The target was a CENP-V/GFA domain-containing protein from Sordariomycetes.

Target sequence: MDARCQCGQIAFKTPLPKPLALYICHCSSCRRQASSAFGTSAIFPRFRLPNMDLLSVYARPTASGHTLYCYFCRNCGTRLIHATPSKDVVSVKGGCIEGLDWSKAVHIWTKSAMVPIPEGSETHSEDNTSSSFRSASTSTSSSAGSPEAHYRETQEMLDQPNDEPAPSSEADRAGGPVVGACELSG

Starting nanobody, numbered sequentially along the chain: EVKLVESGGGLVQPGGSLRLSCAASGGTSSEDAMGWYRQTPGKQRDLVADIEYGGSTYYGDSVKGRFTISRDNTKNTVYLQMNSLKPEDTAVYYCARSRGPLAGTDASDWPYWGQGTQVTVSS

The two are predicted to dock like this:
Amino acid sequence: MDARCQCGQIAFKTPLPKPLALYICHCSSCRRQASSAFGTSAIFPRFRLPNMDLLSVYARPTASGHTLYCYFCRNCGTRLIHATPSKDVVSVKGGCIEGLDWSKAVHIWTKSAMVPIPEGSETHSEDNTSSSFRSASTSTSSSAGSPEAHYRETQEMLDQPNDEPAPSSEADRAGGPVVGACELSG
Amino acid sequence: EVKLVESGGGLVQPGGSLRLSCAASGGTSSEDAMGWYRQTPGKQRDLVADIEYGGSTYYGDSVKGRFTISRDNTKNTVYLQMNSLKPEDTAVYYCARSRGPLAGTDASDWPYWGQGTQVTVSS
Repeated sequence: MDARCQCGQIAFKTPLPKPLALYICHCSSCRRQASSAFGTSAIFPRFRLPNMDLLSVYARPTASGHTLYCYFCRNCGTRLIHATPSKDVVSVKGGCIEGLDWSKAVHIWTKSAMVPIPEGSETHSEDNTSSSFRSASTSTSSSAGSPEAHYRETQEMLDQPNDEPAPSSEADRAGGPVVGACELSG
Repeated sequence: EVKLVESGGGLVQPGGSLRLSCAASGGTSSEDAMGWYRQTPGKQRDLVADIEYGGSTYYGDSVKGRFTISRDNTKNTVYLQMNSLKPEDTAVYYCARSRGPLAGTDASDWPYWGQGTQVTVSS
């Protein structure tokens, strides 16, 4: 898929023809980050960036104790990519990508929504920690698939999930820092 | 300001070995991706190797099996161990560093560069 910043100085292709997951996050942090009624996040395997010399980085702590690196165009300010070193996936900001199927977006933090959510959408009142991207050792079983994808090499590396299951209760999860969809989205 | 300083270049006979070092200072993060490129006169800088924070590595095809990239985050330093050197490895070797954990795809994609160190492989 083609992605670009507002001024067009940064342009790239996503590593897949469609995202592994698509989120619309209604939390207040995502609204401020996007200067919009909601934030958008298209999850892709980690990939090497063209034009990195044209990017600036905003680095911030997350609730899970990781650093979130937020890449934006140095010229026009367009936020493009969020990454954390502990994950093999990145968030490409959905407004920057042409051809996304928004009807498949999962809405999270809907309790804070400022706009109507389309009927029939998958919704979660808070964060959806059951993402399709988790480390294999997080443990209690889930029906969510587990593709973990690595795009550092030029060969096909999309056969290993990094997926996080939805917790069924506090007793069912071993503790440990986990980057949820909202946290990665930013 | 980020400053990268390469060392360890020199003259070596074919089949020999060298170890390059690149020390970084000035506003870098231990989570940055780092790499080595090389350039011969009249050509673009070619990827030799890069390494991410977690130790994931990537090598150019012409150096796989002969060269090893490594990093010491406590010294903010990246290394290139070059074994079984050939005359075609003769080049200026440049250290590169990203902003954050993602590596660039080629030489034009890296924001920070050292001044280079000469490696000459000849009999």

All structures and effects on binding were computed from models of the complex, and none was measured.

The first trial combined the binder mutations E31V in CDR1 and R99Y in CDR3, and was likely a large setback for predicted binding. E31 had formed a hydrogen bond with target Y69 and rested against target P85, while R99 had lain against target V57 and bonded through its backbone to target Y71. The variant could not be placed reliably. Valine cannot make a side-chain hydrogen bond, which may have mattered, but the two mutations were not separated.

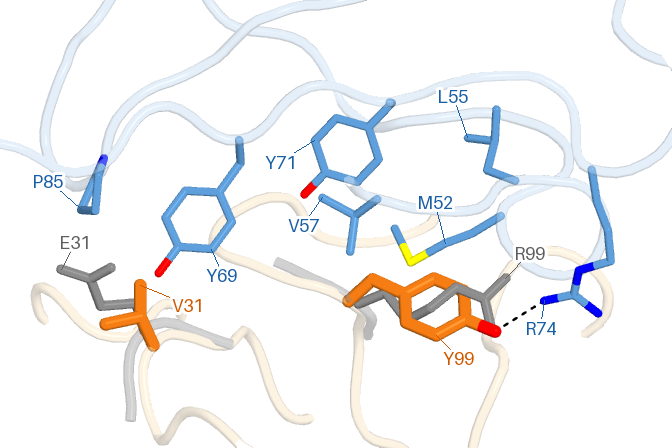
Binder mutations E31V and R99Y near target V57, Y69, Y71 and P85, with old side chains in gray, new ones in orange and target residues in blue. Dashes in these pictures mark polar contacts in a single prediction; the text goes by what most predictions agree on, which may be fewer bonds.

For T57W in CDR2, predicted affinity was flat, and the starting design remained the running best. Neither threonine nor tryptophan held a consistent contact with the target. Although the pose shifted, the large ring apparently found no surface to settle against.

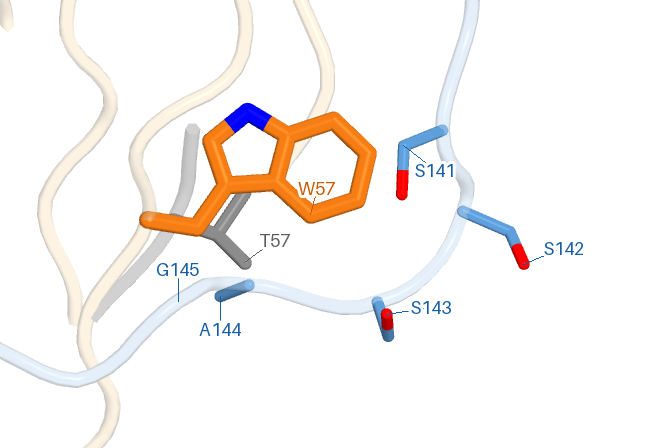
T57W with target S141 to G145, the old binder superimposed on the new pose.

Benchmarked against the running best, the S29L/L102S variant ranked far lower for predicted binding. In CDR1, S29 had hydrogen-bonded to target Y69. In CDR3, L102 had nestled among target R46, L49, Y71, A83 and V90, with its backbone bonded to Y71. No dependable model of the new complex emerged. A small, polar serine would probably leave this largely hydrophobic pocket unfilled, although losing the hydroxyl of S29 could also have contributed.

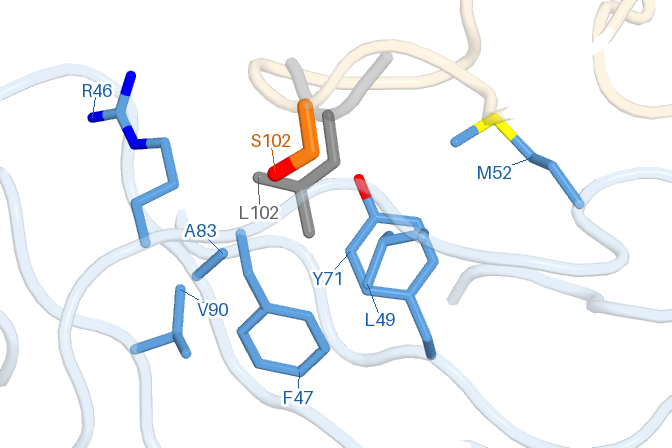
L102S among target R46, L49, Y71, A83 and V90.

The CDR3 pair L102D and T105R was likely a severe setback for modelled affinity, and the binder's position became uncertain. Aspartate would bring a charge into the pocket that leucine had occupied, where shedding its water would be costly. T105 had leaned on target R48 and shared a backbone hydrogen bond with target L49, so an arginine there might be repelled by R48. Either effect could have accounted for the result.

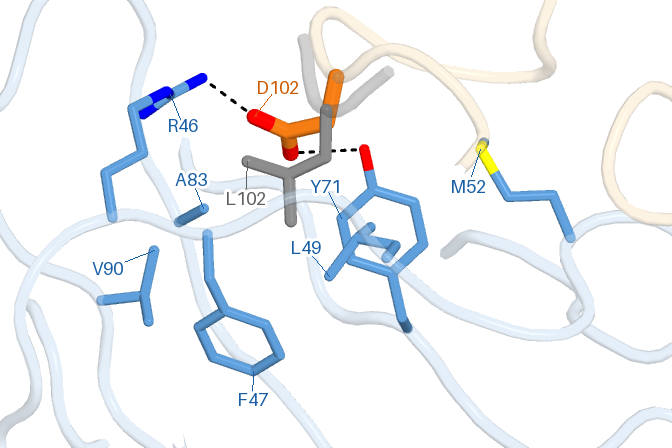
L102D surrounded by target F47, L49, Y71, A83 and V90.

With Y58D in CDR2, computed affinity stayed level, and the mutation was not retained. The tyrosine had packed against target R48, whereas the aspartate formed a salt bridge with it. Binder T105 also lost its packing against that arginine and gained a hydrogen bond to the backbone of target L49. Arginine can partner either an aromatic ring or a carboxylate, and the two arrangements appeared to be of similar value here.

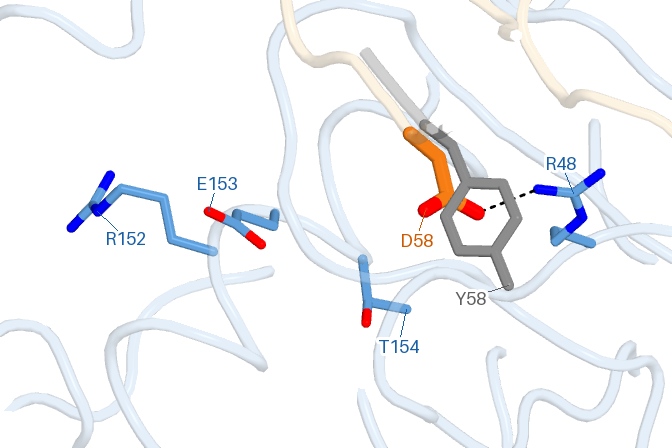
Y58D with target R48, R152, E153 and T154.

Compared with the running best, the variant carrying G104E and D109Y in CDR3 ranked lower for predicted binding. The backbone of G104 had bonded to target R48, and D109 had touched target P50 while hydrogen-bonding to the backbone of target N51. The new model was too uncertain for contacts to be assigned. Glutamate may have fitted the loop poorly, or the bulky tyrosine may have failed to reproduce the short polar contact of aspartate.

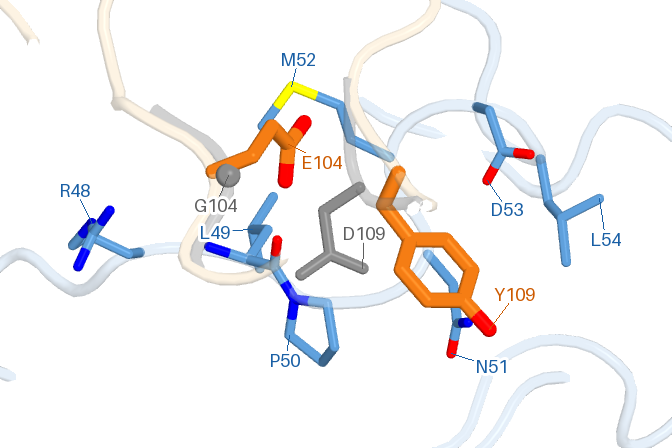
G104E and D109Y beside target R48 to L54, with the variant superimposed on the earlier design's pose.

S56E in CDR2 was likely neutral for predicted binding and was not carried forward. Serine had no persistent partner on the target in this design, and the longer, charged glutamate acquired none, which was consistent with the unchanged ranking.

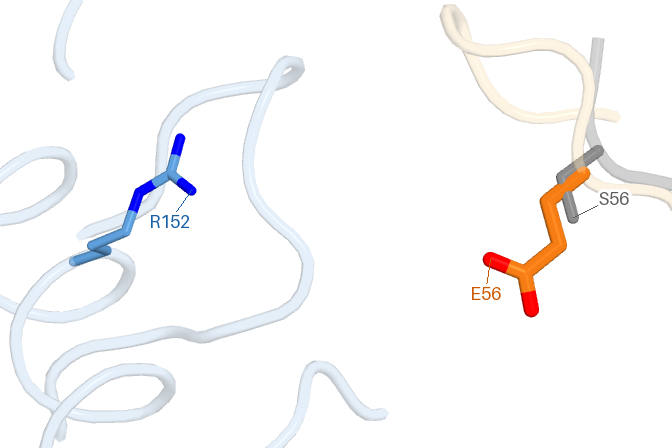
S56E shown with target R152.

For the CDR3 mutations L102Y and W110Y, predicted affinity went down, and no trustworthy binding geometry was obtained. Tyrosine is larger, more rigid and more polar than leucine, and may have been a poor match for the pocket around target L49, Y71 and V90. W110 had made no stable contact with the target, but it could have supported the shape of the loop, so the loss could not be assigned to L102Y alone.

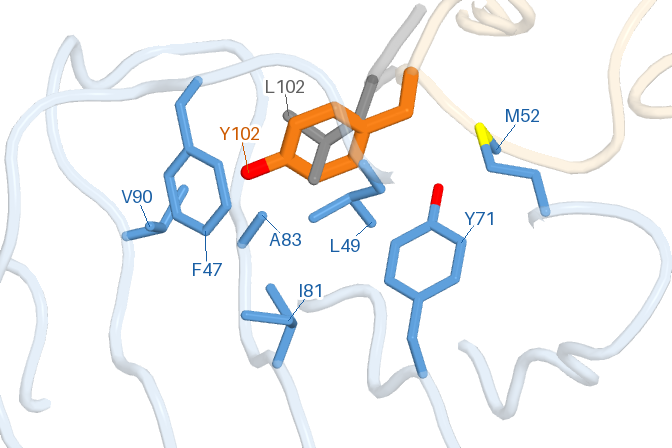
L102Y among target F47, L49, Y71, I81, A83 and V90.

Set against the running best, the G100F/D109I variant ranked far lower for computed binding. Within CDR3, G100 had only grazed target Y69 and Y71, while D109 had engaged target P50 and N51. The variant had no well-defined placement. A phenyl ring might have crowded the two target tyrosines or distorted a turn that needed glycine, and the isoleucine side chain could not have hydrogen-bonded to the target backbone.

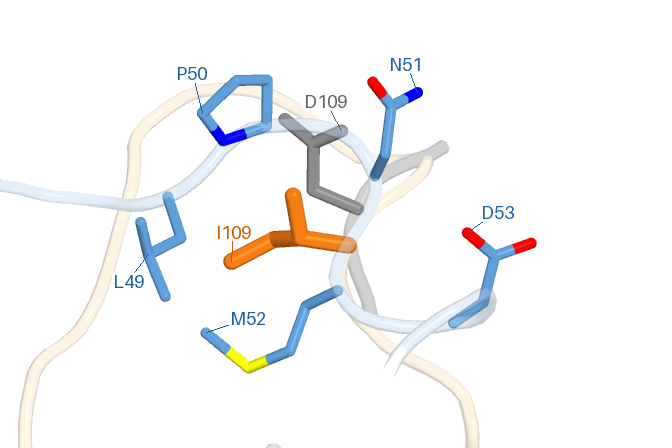
D109I near target P50, N51 and M52, with the variant overlaid on the earlier design's pose.

P101F in CDR3 was likely a major setback for predicted binding. The proline had sat against target Y69 and P85, with a backbone hydrogen bond to target R46, and its replacement left the complex poorly determined. Because this mutation stood alone, the loss could be traced to position 101. The compact proline ring probably both suited the available space and restrained the backbone leading into binder L102, and phenylalanine would do neither.

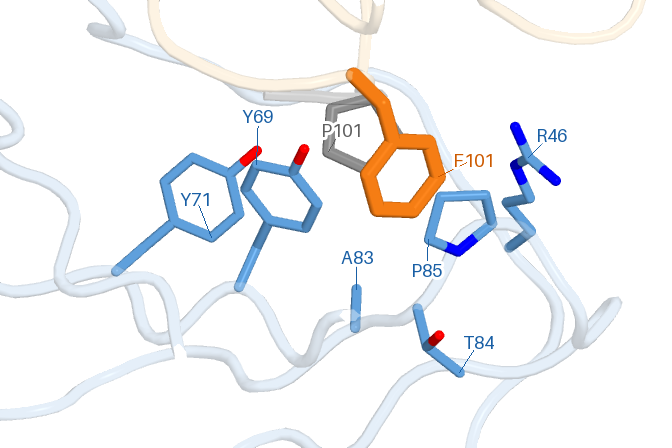
P101F with target R46, Y69, Y71 and P85.

With R99F in CDR3, expected affinity was flat, and arginine was kept. Phenylalanine preserved both the packing against target V57 and the backbone hydrogen bond to target Y71. It also removed a positive charge from the vicinity of target R74, without evident benefit. This tolerance of an aromatic ring suggested that E31V had been the more damaging mutation in the first trial, although tyrosine and phenylalanine need not behave alike.

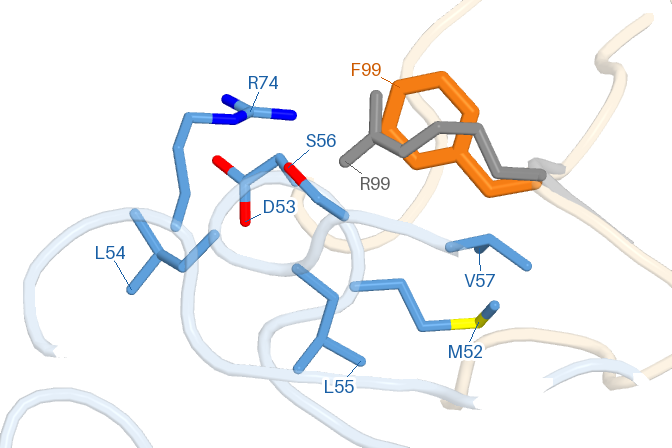
R99F near target M52, L55, V57 and R74.

Benchmarked against the running best, the E31D variant ranked about equally for predicted binding and was not adopted. The shorter CDR1 side chain retained the hydrogen bond to target Y69 and the contact with target P85, and also packed against Y69. The carboxylate therefore seemed able to serve at either length.

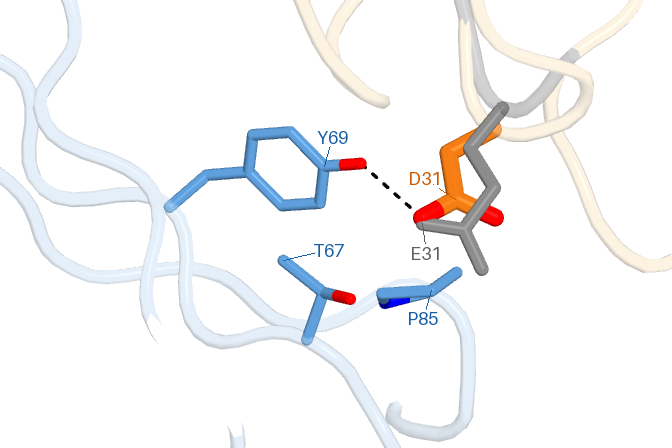
E31D beside target T67, Y69 and P85.

G54I in CDR2 was likely an improvement in modelled binding, and this variant became the running best. Glycine had made no lasting contact, whereas isoleucine lay against S86 in a target loop. The branched side chain probably added buried surface next to the existing contact between binder Y53 and target P85.

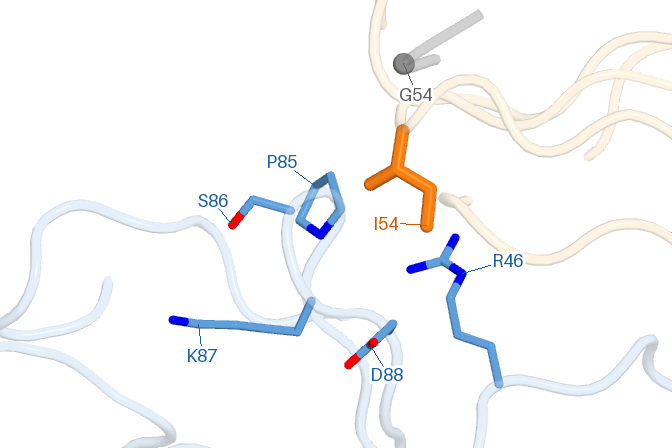
G54I with target R46 and P85 to D88.

For I54Q, predicted affinity was essentially unchanged, and isoleucine stayed in place. Glutamine gave up the packing against target S86 and only brushed target R46 and P85. These contacts did not explain why it fared as well as isoleucine, but the result suggested that the position did not strictly require a hydrophobic residue.

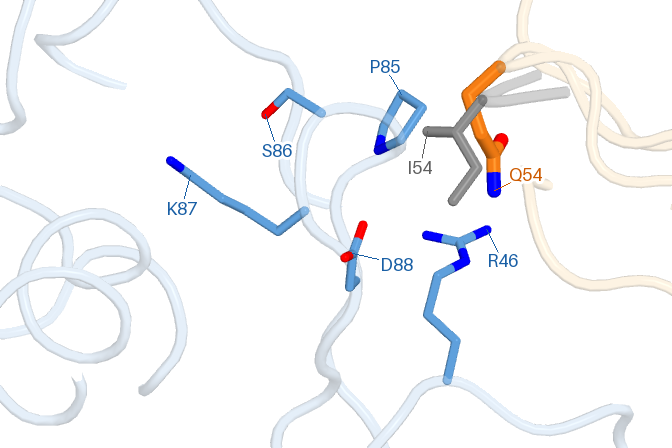
I54Q with target R46, P85, S86, K87 and D88.

Relative to the running best, the I54Y/P101N variant ranked lower for predicted binding. The contacts of I54 with target S86, and of P101 with target R46, Y69 and P85, gave way to a model too doubtful to interpret. Asparagine, like phenylalanine, lacks the backbone restraint of proline, so the result agreed with a need for proline at position 101. A penalty from the tyrosine could not be excluded.

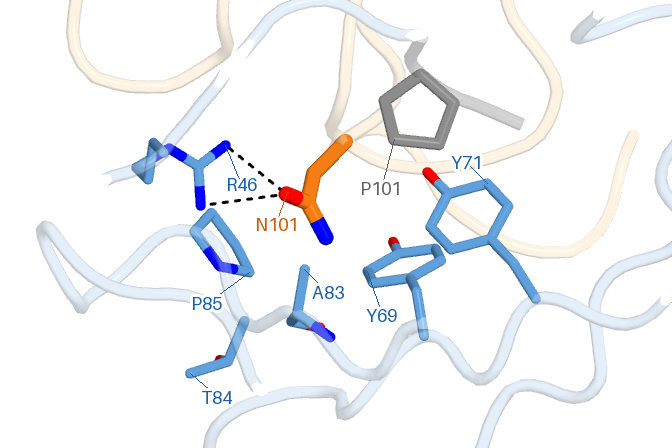
P101N near target R46, Y69, Y71 and P85.

G104P in CDR3 was likely an improvement in computed affinity and was carried forward alongside G54I. Proline kept the backbone hydrogen bond to target R48 and added a contact with target M52. Binder D109 meanwhile shifted its packing from target P50 to N51 and M52. The ring plausibly offered a nonpolar surface to the methionine while stiffening the loop, a combination that neither glycine nor the earlier glutamate would have provided.

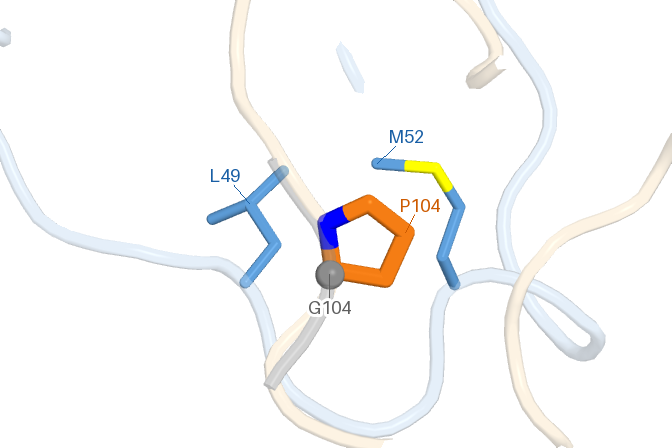
G104P beside target L49 and M52.

With E52A and Y53F together in CDR2, predicted affinity went up, and both entered the running best. Alanine replaced a salt bridge to target R46 with simple packing against that residue, while phenylalanine maintained the contact that tyrosine had made with target P85. Elsewhere, binder S56 gained a hydrogen bond to target D88, and binder D109 gained one to the backbone of target M52, along with packing against target D53. Binder E31 lost some packing against target Y69, and binder R99 no longer lay near the like charge of target R74. The interface thus seemed to have resettled, and this trial alone could not apportion the gain.

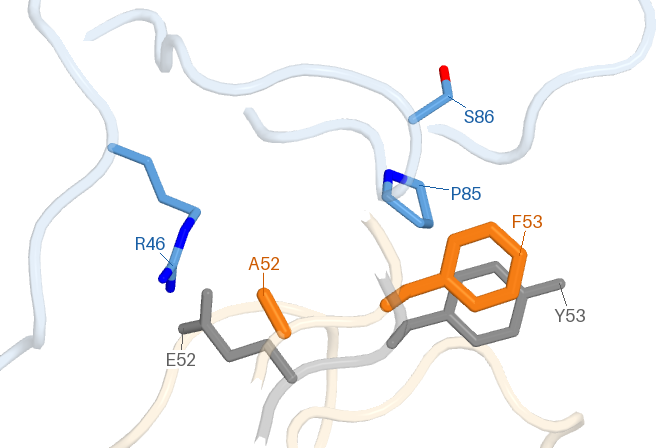
E52A and Y53F with target R46, P85 and S86.

Benchmarked against the running best, the A52E reversion ranked lower for predicted binding, so alanine was retained. The salt bridge to target R46 returned, and binder S98 and R99 gained contacts with target M52, with R99 also bonding to the backbone of target L55. However, binder S56 lost its bond to target D88, and binder D109 lost its bond to target M52 and its packing against target D53. Since F53 was unchanged, this trial isolated a benefit of alanine at position 52. The smaller residue may have allowed a fit that was worth more than the salt bridge.

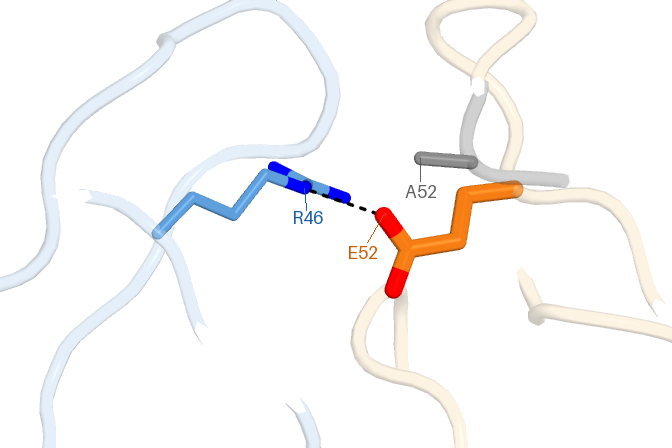
A52E next to target R46.

The best design overall carried E52A, Y53F, G54I and G104P. It ranked far above the starting nanobody for predicted binding, and its interface was modelled with confidence.

Final sequence: EVKLVESGGGLVQPGGSLRLSCAASGGTSSEDAMGWYRQTPGKQRDLVADIAFIGSTYYGDSVKGRFTISRDNTKNTVYLQMNSLKPEDTAVYYCARSRGPLAPTDASDWPYWGQGTQVTVSS

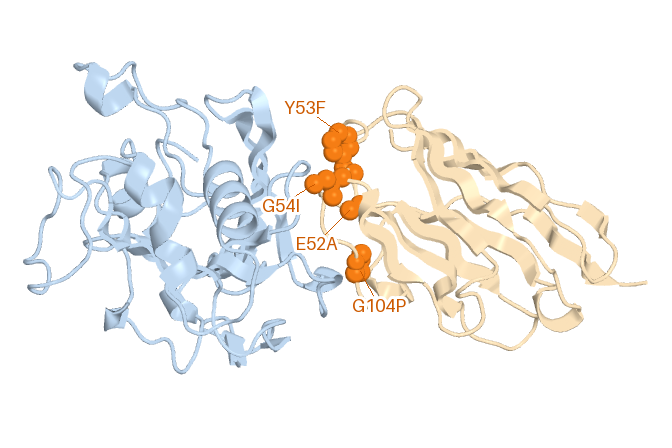
The whole final complex, with the target in pale blue, the binder in pale orange and the side chains that differ from the start as orange spheres.

Taken together, the predictions favored a binder anchored by CDR3. Leucine at position 102 filled the pocket formed by target R46, L49, Y71, A83 and V90, supported by proline at 101 against target Y69 and P85 and proline at 104 against target M52. The backbones of binder A103 and T105 paired with that of target L49, and aspartate at 109 bonded to the backbone of target N51 and M52. In CDR2, the preferred design had a small residue at 52, an aromatic ring at 53 against target P85, isoleucine rather than glycine at 54 (glutamine did about as well), and serine at 56 within reach of target D88. Other contacts allowed a choice: either acidic residue at 31 for target Y69, tyrosine or aspartate at 58 for target R48, and arginine or phenylalanine at 99 for target V57. Binder D50 kept its salt bridge to target R48 but was never varied.

The predictions argued most directly against phenylalanine at 101 and against restoring glutamate at 52 for the sake of its salt bridge. They also disfavored variants with a polar, charged or aromatic residue at 102, a bulky uncharged residue at 109, phenylalanine at 100 or valine at 31, although that evidence came only from paired mutations. Larger side chains that found no partner, as at 56 and 57, brought no predicted gain. The favored course was to preserve the CDR3 anchor and refine the fit of the residues around it.